# Mutating a minibinder against LrpC

The target is the bacterial HTH-type transcriptional regulator LrpC: MPPKTEPSLDTFDLRILALYQHDTQVPAAEIGAQVGLSAAAVQRRLKRLRETRVIEAETARVSPKSVGLPVTCVVAVDLRDESTREMTRFKRRMVARTEVQQCYYVTGQADFMLIVIAASMEAYEAFTREALLDDANVKSFTTHVVMDRVKVGMSLPIRD

The starting design is a 64-residue minibinder: VSPRKLSRFLNALANLQQHGAMVARRAEEQGDDAIRIRLDVELEFSDTGNDDDDILAASLTVTR

The predicted pose of the binder on its target:
Amino acid sequence: MPPKTEPSLDTFDLRILALYQHDTQVPAAEIGAQVGLSAAAVQRRLKRLRETRVIEAETARVSPKSVGLPVTCVVAVDLRDESTREMTRFKRRMVARTEVQQCYYVTGQADFMLIVIAASMEAYEAFTREALLDDANVKSFTTHVVMDRVKVGMSLPIRD
Amino acid sequence: VSPRKLSRFLNALANLQQHGAMVARRAEEQGDDAIRIRLDVELEFSDTGNDDDDILAASLTVTR
Repeated sequence: MPPKTEPSLDTFDLRILALYQHDTQVPAAEIGAQVGLSAAAVQRRLKRLRETRVIEAETARVSPKSVGLPVTCVVAVDLRDESTREMTRFKRRMVARTEVQQCYYVTGQADFMLIVIAASMEAYEAFTREALLDDANVKSFTTHVVMDRVKVGMSLPIRD
Repeated sequence: VSPRKLSRFLNALANLQQHGAMVARRAEEQGDDAIRIRLDVELEFSDTGNDDDDILAASLTVTR
């Protein structure tokens, strides 16, 4: 088998990504001035970074409170049967729920950690019933109500 | 203790109580004896005058 080809990132790519990840509305000329490239060179690199999926998505971050979703919970989930088949089934079910903003398979006593967004505690309870309690493989779950969304984002500590 | 931090905690605790009450009500309506609900609360105010030493923690666990 020939070796797999990974995207090759140079220092310019990393510096572009470090800036771009915070604001995709920044003009290419402005990025270029900061990293030492022409606007055209920046645009060409961004296009390649999208095509190779180094840039996985370009999305807006919406305020949950502004759109009527003020409840955030951190949820630890413990499963009874931890076989590969059952773990895959649970992951798929979590991916399918829009209330689940994030889902992590973790080390420790819990199997999964979820970030759940809801319009109310009533909506949250309905979610836990449908997605967790009604699943016979869910042994237990623990709810932590978020008091403050101190830092919420996807930005990475990129170094050049 | 910071009044703002305490207010946020009490609001979060009220949300956990509502969560537990709804789970308990649903279990009663369905005759489900197997569900256990545990509320863990730890509230400790330090006498040092430093709010960072206060403990405000709560969680609710539902077990089948």

The site comprises a target strand running from Lys139 to Val145, a helical stretch from Met121 to Leu133, and loop residues including Arg80, Met147 and Asp148. The binder lays its first helix across this surface and pairs its second strand with the target's. Residues numbered above 64 belong to the target, and all others named here belong to the binder.

Nothing here has been assayed; all structures and effects on binding are model predictions. Each mutant is made from, and compared with, the best design so far, called the parent sequence.

## 1. Leu16Ile and Leu60Met

Leu16, in the binder's first helix, packs against the target's Thr143 and Val145, while Leu60, in its second strand, shares a backbone hydrogen bond with Thr143. Per the model, the pair probably impairs recognition of the target, and it is dropped. The mutant has no reliable placement on LrpC, so contacts cannot show which mutation is responsible.

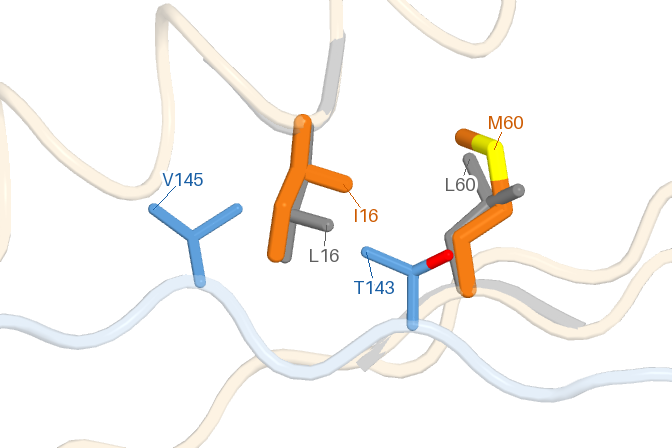
Leu16Ile and Leu60Met near Thr143 and Val145, with old side chains gray, new ones orange and target residues blue. Each close-up shows one of several predicted models, with close polar atoms joined by dashes; the text counts only contacts that most of the models share.

## 2. Ser59Thr and Thr63Ser

On the binder's pairing strand, Ser59 rests against His144 and Thr63 against Ser140. What these mutations do, basically, is leave predicted binding as it was, and the parent sequence stays. Both contacts survive and Thr59 also reaches Thr142, although the binder's His19 loses a hydrogen bond to Thr143. Either small hydroxyl side chain seems to serve at these positions.

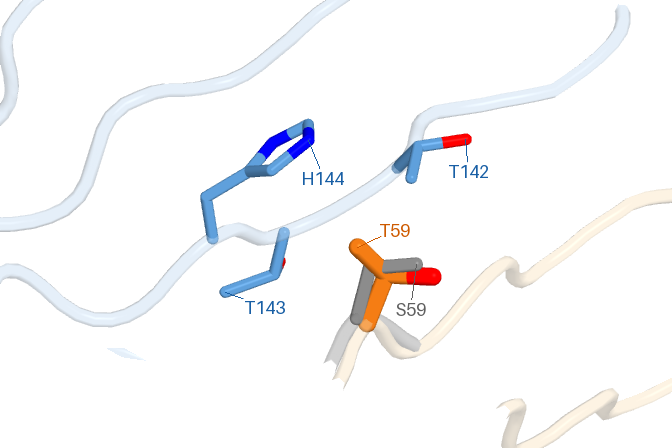
Ser59Thr beside the target's Thr142, Thr143 and His144.

## 3. Leu60Asn

Leu60 meets the target through its backbone bond to Thr143. Set against the parent sequence, the mutant is predicted to be a roughly equivalent binder, and it is not kept. Asn60 makes the same bond, while the binder's His19 shifts from Thr143 toward Glu125 and Thr128. Strand pairing uses main-chain atoms, which may be why this polar replacement is tolerated.

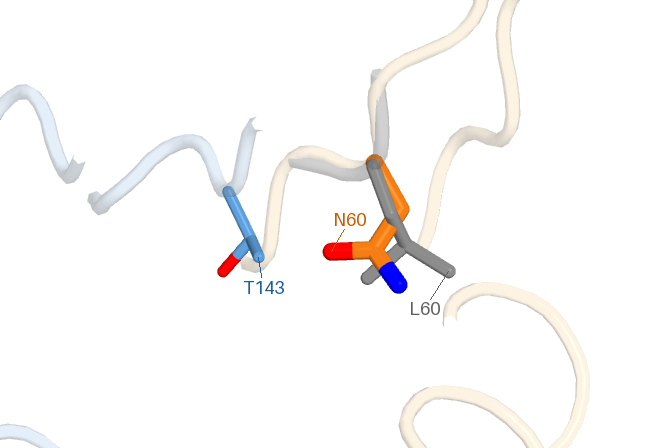
Leu60Asn with the target's Thr143.

## 4. Asn15Gln and Arg64Gln

Asn15, in the first helix, packs on Met121 and Val145. The terminal Arg64 touches Leu133 and hydrogen-bonds through its backbone to Arg80 and Lys139, but its positive charge lies close to that of Arg80. Predicted affinity improves, and this mutant becomes the parent sequence.

Gln15 keeps the same partners. Gln64 retains the old contacts, removes the like-charge pairing and adds hydrogen bonds to the backbone of Leu133, Asp135 and Val138. A neutral amide plausibly suits this turn in the target chain, though neither mutation is tested alone.

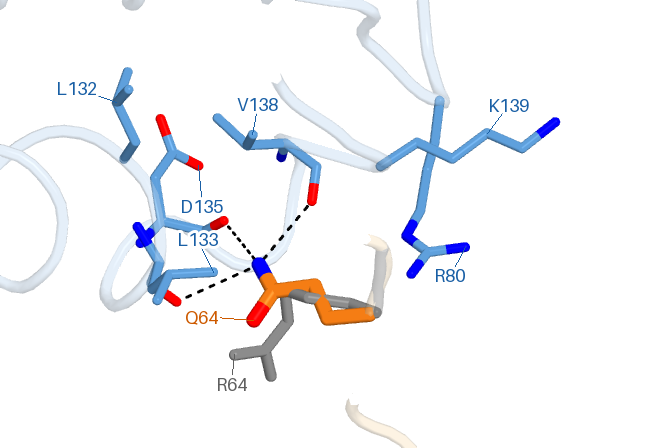
Arg64Gln among the target's Arg80, Leu132, Leu133, Asp135, Val138 and Lys139.

## 5. Ala58Tyr

Ala58, in the binder's pairing strand, only grazes His144. Compared with the parent sequence, the mutant shows a large loss of predicted affinity and is discarded. The model finds no dependable bound arrangement. There may be no room for an aromatic ring here, so a slight contact need not signal an empty pocket.

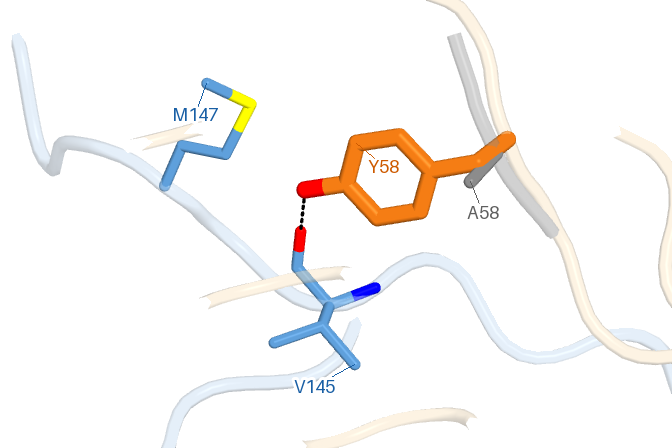
Ala58Tyr near the target's Val145 and Met147.

## 6. Gln18Glu and Arg26Tyr

Both positions lie in the first helix. Gln18 packs on Met121, and Arg26 forms a salt bridge with Glu125 while lying against the like-charged Arg129. Predicted affinity stays about the same, so the parent sequence is unchanged. Glu18 still touches Met121, while Tyr26 packs on Arg129 and Leu133 and hydrogen-bonds to Asp134. These contacts and the relief of repulsion may offset the lost salt bridge.

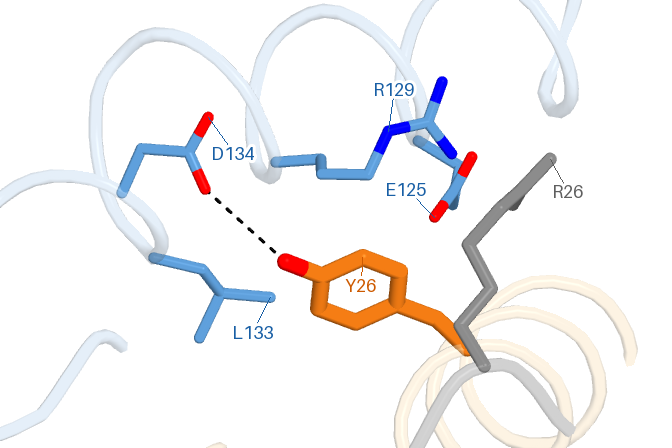
Arg26Tyr with the target's Glu125, Arg129, Leu133 and Asp134.

## 7. Ala12Leu and Leu60Ala

The helical Ala12 sits against Val145, and Leu60 pairs with Thr143. According to the model, these mutations probably impair recognition severely, and they are rejected. No credible complex emerges. Leucine could crowd Val145, or alanine could destabilize the binder's strand, but the two effects cannot be separated.

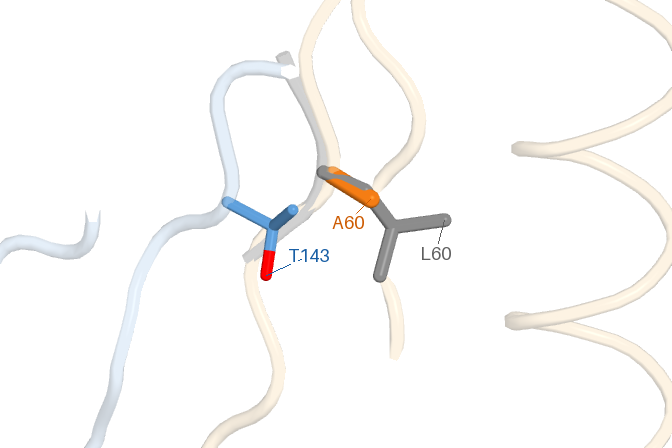
Leu60Ala beside the target's Thr143.

## 8. Phe9Trp and Leu16Ile

Along the first helix, Phe9 packs on Met147 and Leu16 on Thr143 and Val145. The net effect is to reduce predicted binding, and the parent sequence stands. Trp9 gains no new partner, while Ile16 keeps Val145 but loses Thr143. Either the bulkier ring or the altered packing at position 16 could account for the decline.

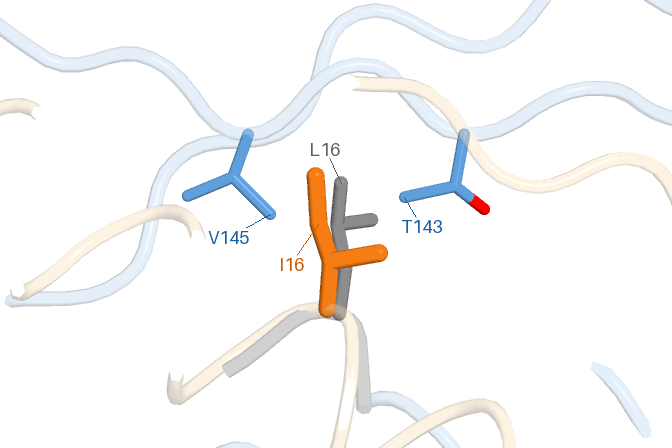
Leu16Ile with the target's Thr143 and Val145.

## 9. Arg8Gln and Gln64Glu

Arg8, early in the first helix, packs on Met147 and forms a salt bridge with Asp148. Gln64 hydrogen-bonds to the backbone of Leu133, Asp135 and Val138. Against the parent sequence, this mutant is predicted to be a much weaker binder, and it is set aside.

Gln8 loses the salt bridge and hardly reaches Met147. Glu64 keeps its main-chain bonds but loses those to Leu133, Asp135 and Val138, presumably because a carboxylate cannot donate hydrogen bonds to backbone carbonyls. Both changes may contribute.

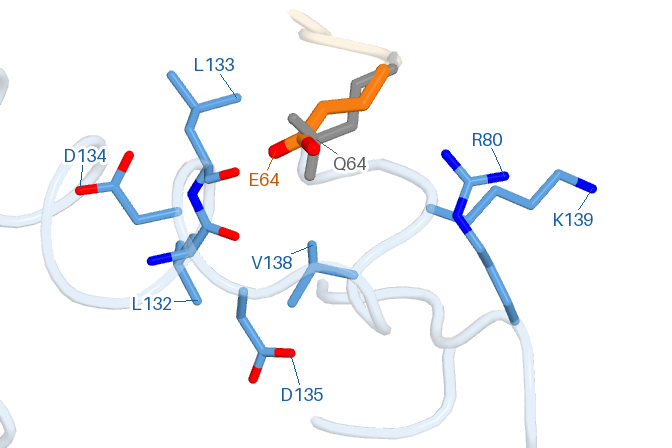
Gln64Glu among the target's Arg80, Leu132 to Asp135, Val138 and Lys139.

## 10. Arg8Asn and Leu60Lys

Arg8 engages Met147 and Asp148, and Leu60 bonds to the backbone of Thr143. Predicted affinity falls far below that of the parent sequence, which is retained. The model cannot place this mutant with confidence. Asparagine may be too short to cover Met147, and lysine may be poorly accommodated in the pairing strand, but both ideas are conjecture.

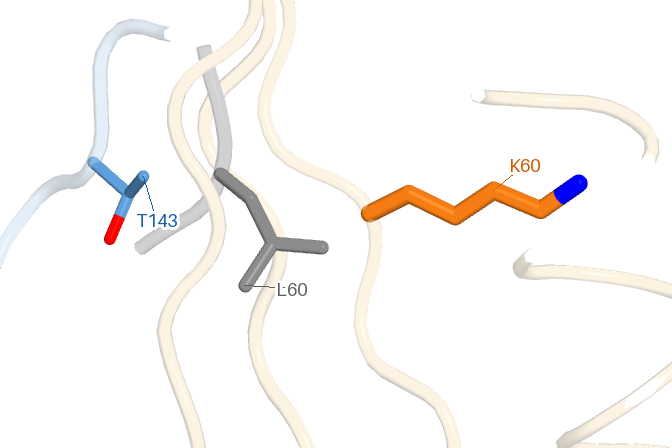
Leu60Lys near the target's Thr143, with the mutant laid onto the parent's pose.

## 11. Leu60Arg and Val62Thr

Leu60 and Val62 pair through their backbones with Thr143 and Phe141, and Val62 also packs on Leu133 and Phe141. Relative to the parent sequence, the mutant shows a steep loss of computed affinity and goes no further. Its position on the target is uncertain. Side chains two apart on a strand point the same way, so adding both a charge and a hydroxyl may spoil one nonpolar face.

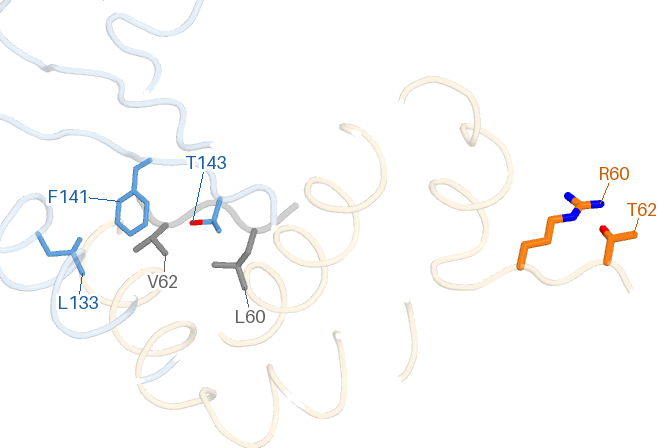
Leu60Arg and Val62Thr near the target's Leu133, Phe141 and Thr143, with the mutant laid onto the parent's pose.

## 12. Arg8Leu

Here the arginine that touches Met147 and pairs with Asp148 is replaced on its own. Predicted affinity holds about level, and the parent sequence keeps Arg8. Leu8 still packs on Met147 but can form no salt bridge. That bridge therefore appears dispensable, at least when a suitable aliphatic side chain covers the methionine.

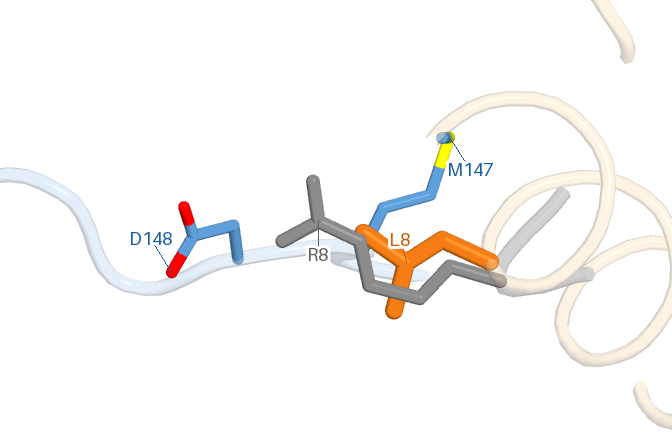
Arg8Leu with the target's Met147 and Asp148.

## 13. Ala12Gly and Gln64Asn

Ala12 packs on Val145, and Gln64 reaches the backbone of Leu133, Asp135 and Val138. The model indicates that shortening both probably impairs recognition, so neither mutation is adopted. Gly12 scarcely touches Val145, and glycine tends to loosen helices. Asn64 still bonds to Leu133 but misses Asp135 and Val138, apparently for lack of reach. Either loss could matter.

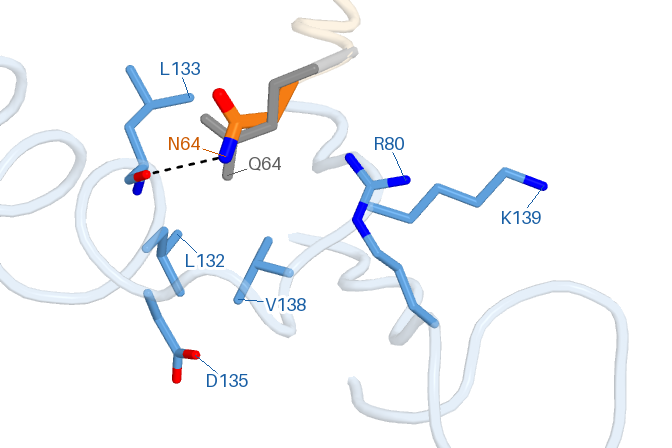
Gln64Asn among the target's Arg80, Leu132, Leu133, Asp135, Val138 and Lys139.

## 14. Leu60Tyr

Leu60, with its backbone bond to Thr143, is the only residue changed. What tyrosine does here is reduce predicted binding, and it is not carried forward. The backbone bond persists, but in the binder's helix Gln18 loses Met121, and His19 trades Thr143 for Glu125. Since the smaller asparagine is tolerated, the ring's bulk may be nudging the helix out of place.

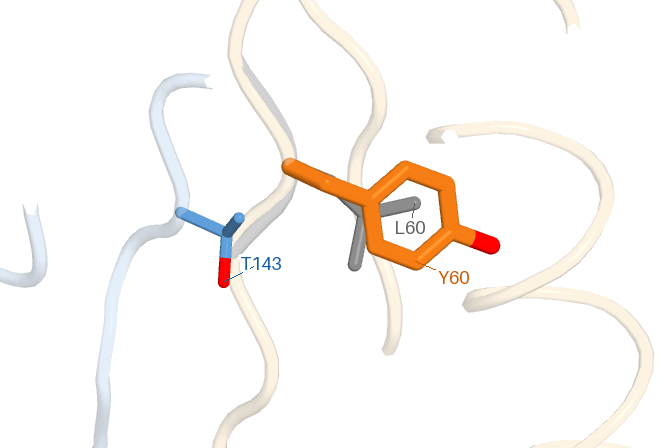
Leu60Tyr beside the target's Thr143.

## 15. Arg8Tyr and Leu16Val

Arg8 contacts Met147 and Asp148, while Leu16 spans Thr143 and Val145. The mutant is expected to be a weaker binder than the parent sequence, which remains in place. Tyr8 keeps Met147 without the salt bridge, and Val16 keeps only Val145. Arg8Leu gives up the same bridge at no evident cost, so the ring's shape or the thinner packing at position 16 is a likelier cause.

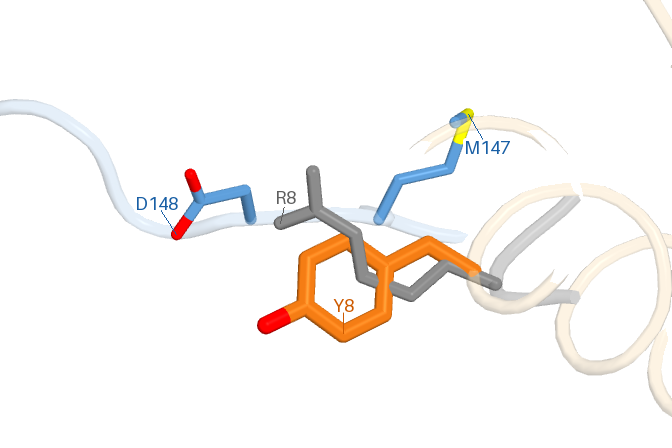
Arg8Tyr with the target's Met147 and Asp148.

## 16. His19Phe

His19, in the first helix, lies against Met121, Tyr124, Phe141 and Thr143, where the target's helix meets its strand. Predicted affinity is greatly improved, and the mutant becomes the new parent sequence.

Phe19 keeps Met121, Tyr124 and Phe141 and exchanges Thr143 for Glu125 and Thr128, while the binder's Ala12 now also reaches Met147. This lone mutation can take the credit. A phenyl ring probably fills the largely hydrophobic pocket better than histidine does, without burying polar nitrogens that need partners.

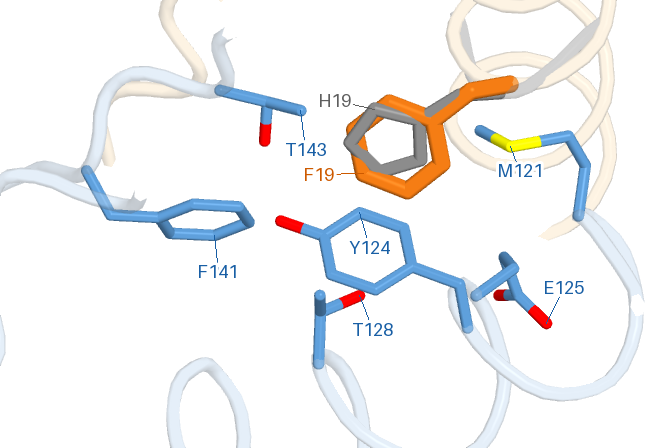
His19Phe among the target's Met121, Tyr124, Glu125, Thr128, Phe141 and Thr143.

## 17. Leu16Thr and Arg26Asp

Leu16 packs on Thr143 and Val145, and Arg26 lies against the like-charged Arg129. In comparison to the parent sequence, the mutant shows essentially no change in predicted affinity and is not taken up.

Thr16 only brushes Val145. Asp26 forms a salt bridge with Arg129 but now sits near the negative Glu125, so either charge at this position meets both attraction and repulsion. The new bridge may offset lost packing, or Phe19, which now touches Thr143, may make Leu16 less important.

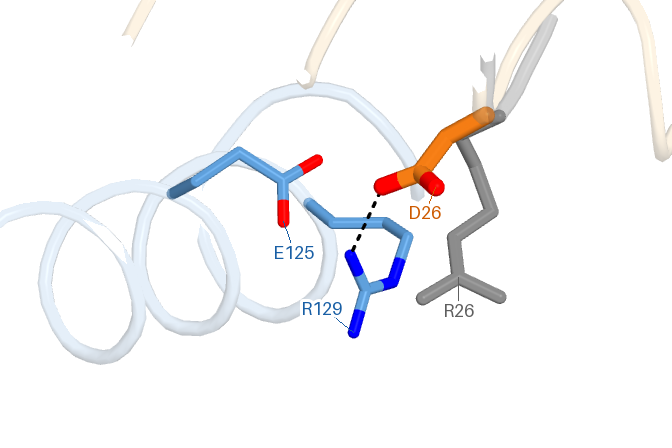
Arg26Asp with the target's Glu125 and Arg129.

## 18. Ala34Asp and Leu43Glu

Ala34 lies in a binder loop and Leu43 in its first strand, and neither makes steady contact with the target. Predicted affinity goes up, and both mutations are carried forward. The new acidic residues also stay clear of the target, so contacts do not explain the gain. An effect on the binder's fold or overall charge is possible.

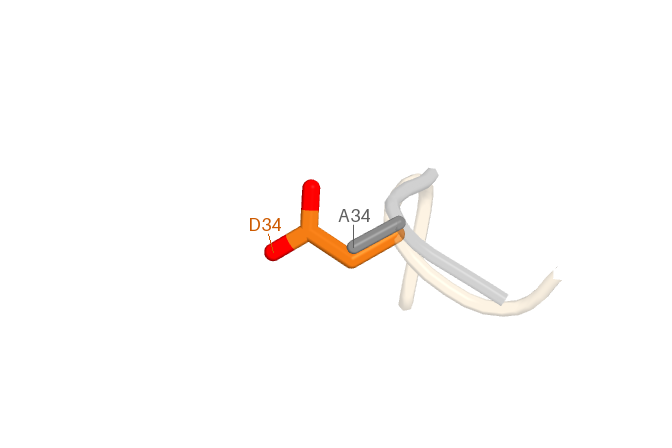
Ala34Asp, with no target residue close enough to be drawn.

## The best design

The best design carries Asn15Gln, His19Phe, Ala34Asp, Leu43Glu and Arg64Gln: VSPRKLSRFLNALAQLQQFGAMVARRAEEQGDDDIRIRLDVEEEFSDTGNDDDDILAASLTVTQ

Its interface is modelled with confidence, and it is predicted to bind far better than the starting design.

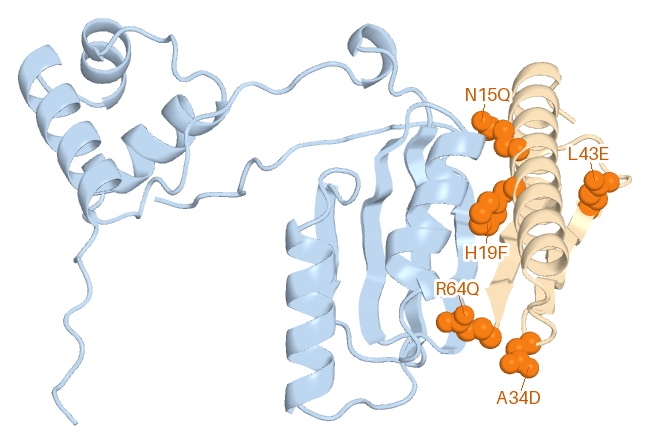
The final complex, with the target pale blue, the binder pale orange and side chains that differ from the start as orange spheres.

## What the predictions favor against LrpC

The predictions favor a binder that pairs a strand with the target's Phe141 and Thr143 and packs a helix alongside. The clearest side-chain preference is phenylalanine at binder position 19, in the pocket formed by Met121, Tyr124, Thr128 and Phe141. Glutamine is favored at position 64, apparently for its ability to reach and donate hydrogen bonds to the backbone around Leu133 to Val138, although that evidence comes from double mutants.

The target's Val145 and Met147 appear to want nonpolar cover, supplied by the binder's Phe9, Ala12 and Leu16, with arginine or leucine at position 8. Gln15 and Met22 cover Met121. On the pairing strand, Val62 packs against Leu133 and Phe141, and serine or threonine serves at positions 59 and 63. Position 26 tolerates varied chemistry, and the acidic pair at 34 and 43 is favored for reasons that remain unclear.

The predictions argue against tyrosine at positions 58 and 60. With less certainty, since these mutations come in pairs, they also discourage resizing Ala12, shortening or acidifying Gln64, placing a shorter polar residue at position 8, and introducing a positive charge at 60 or a hydroxyl at 62.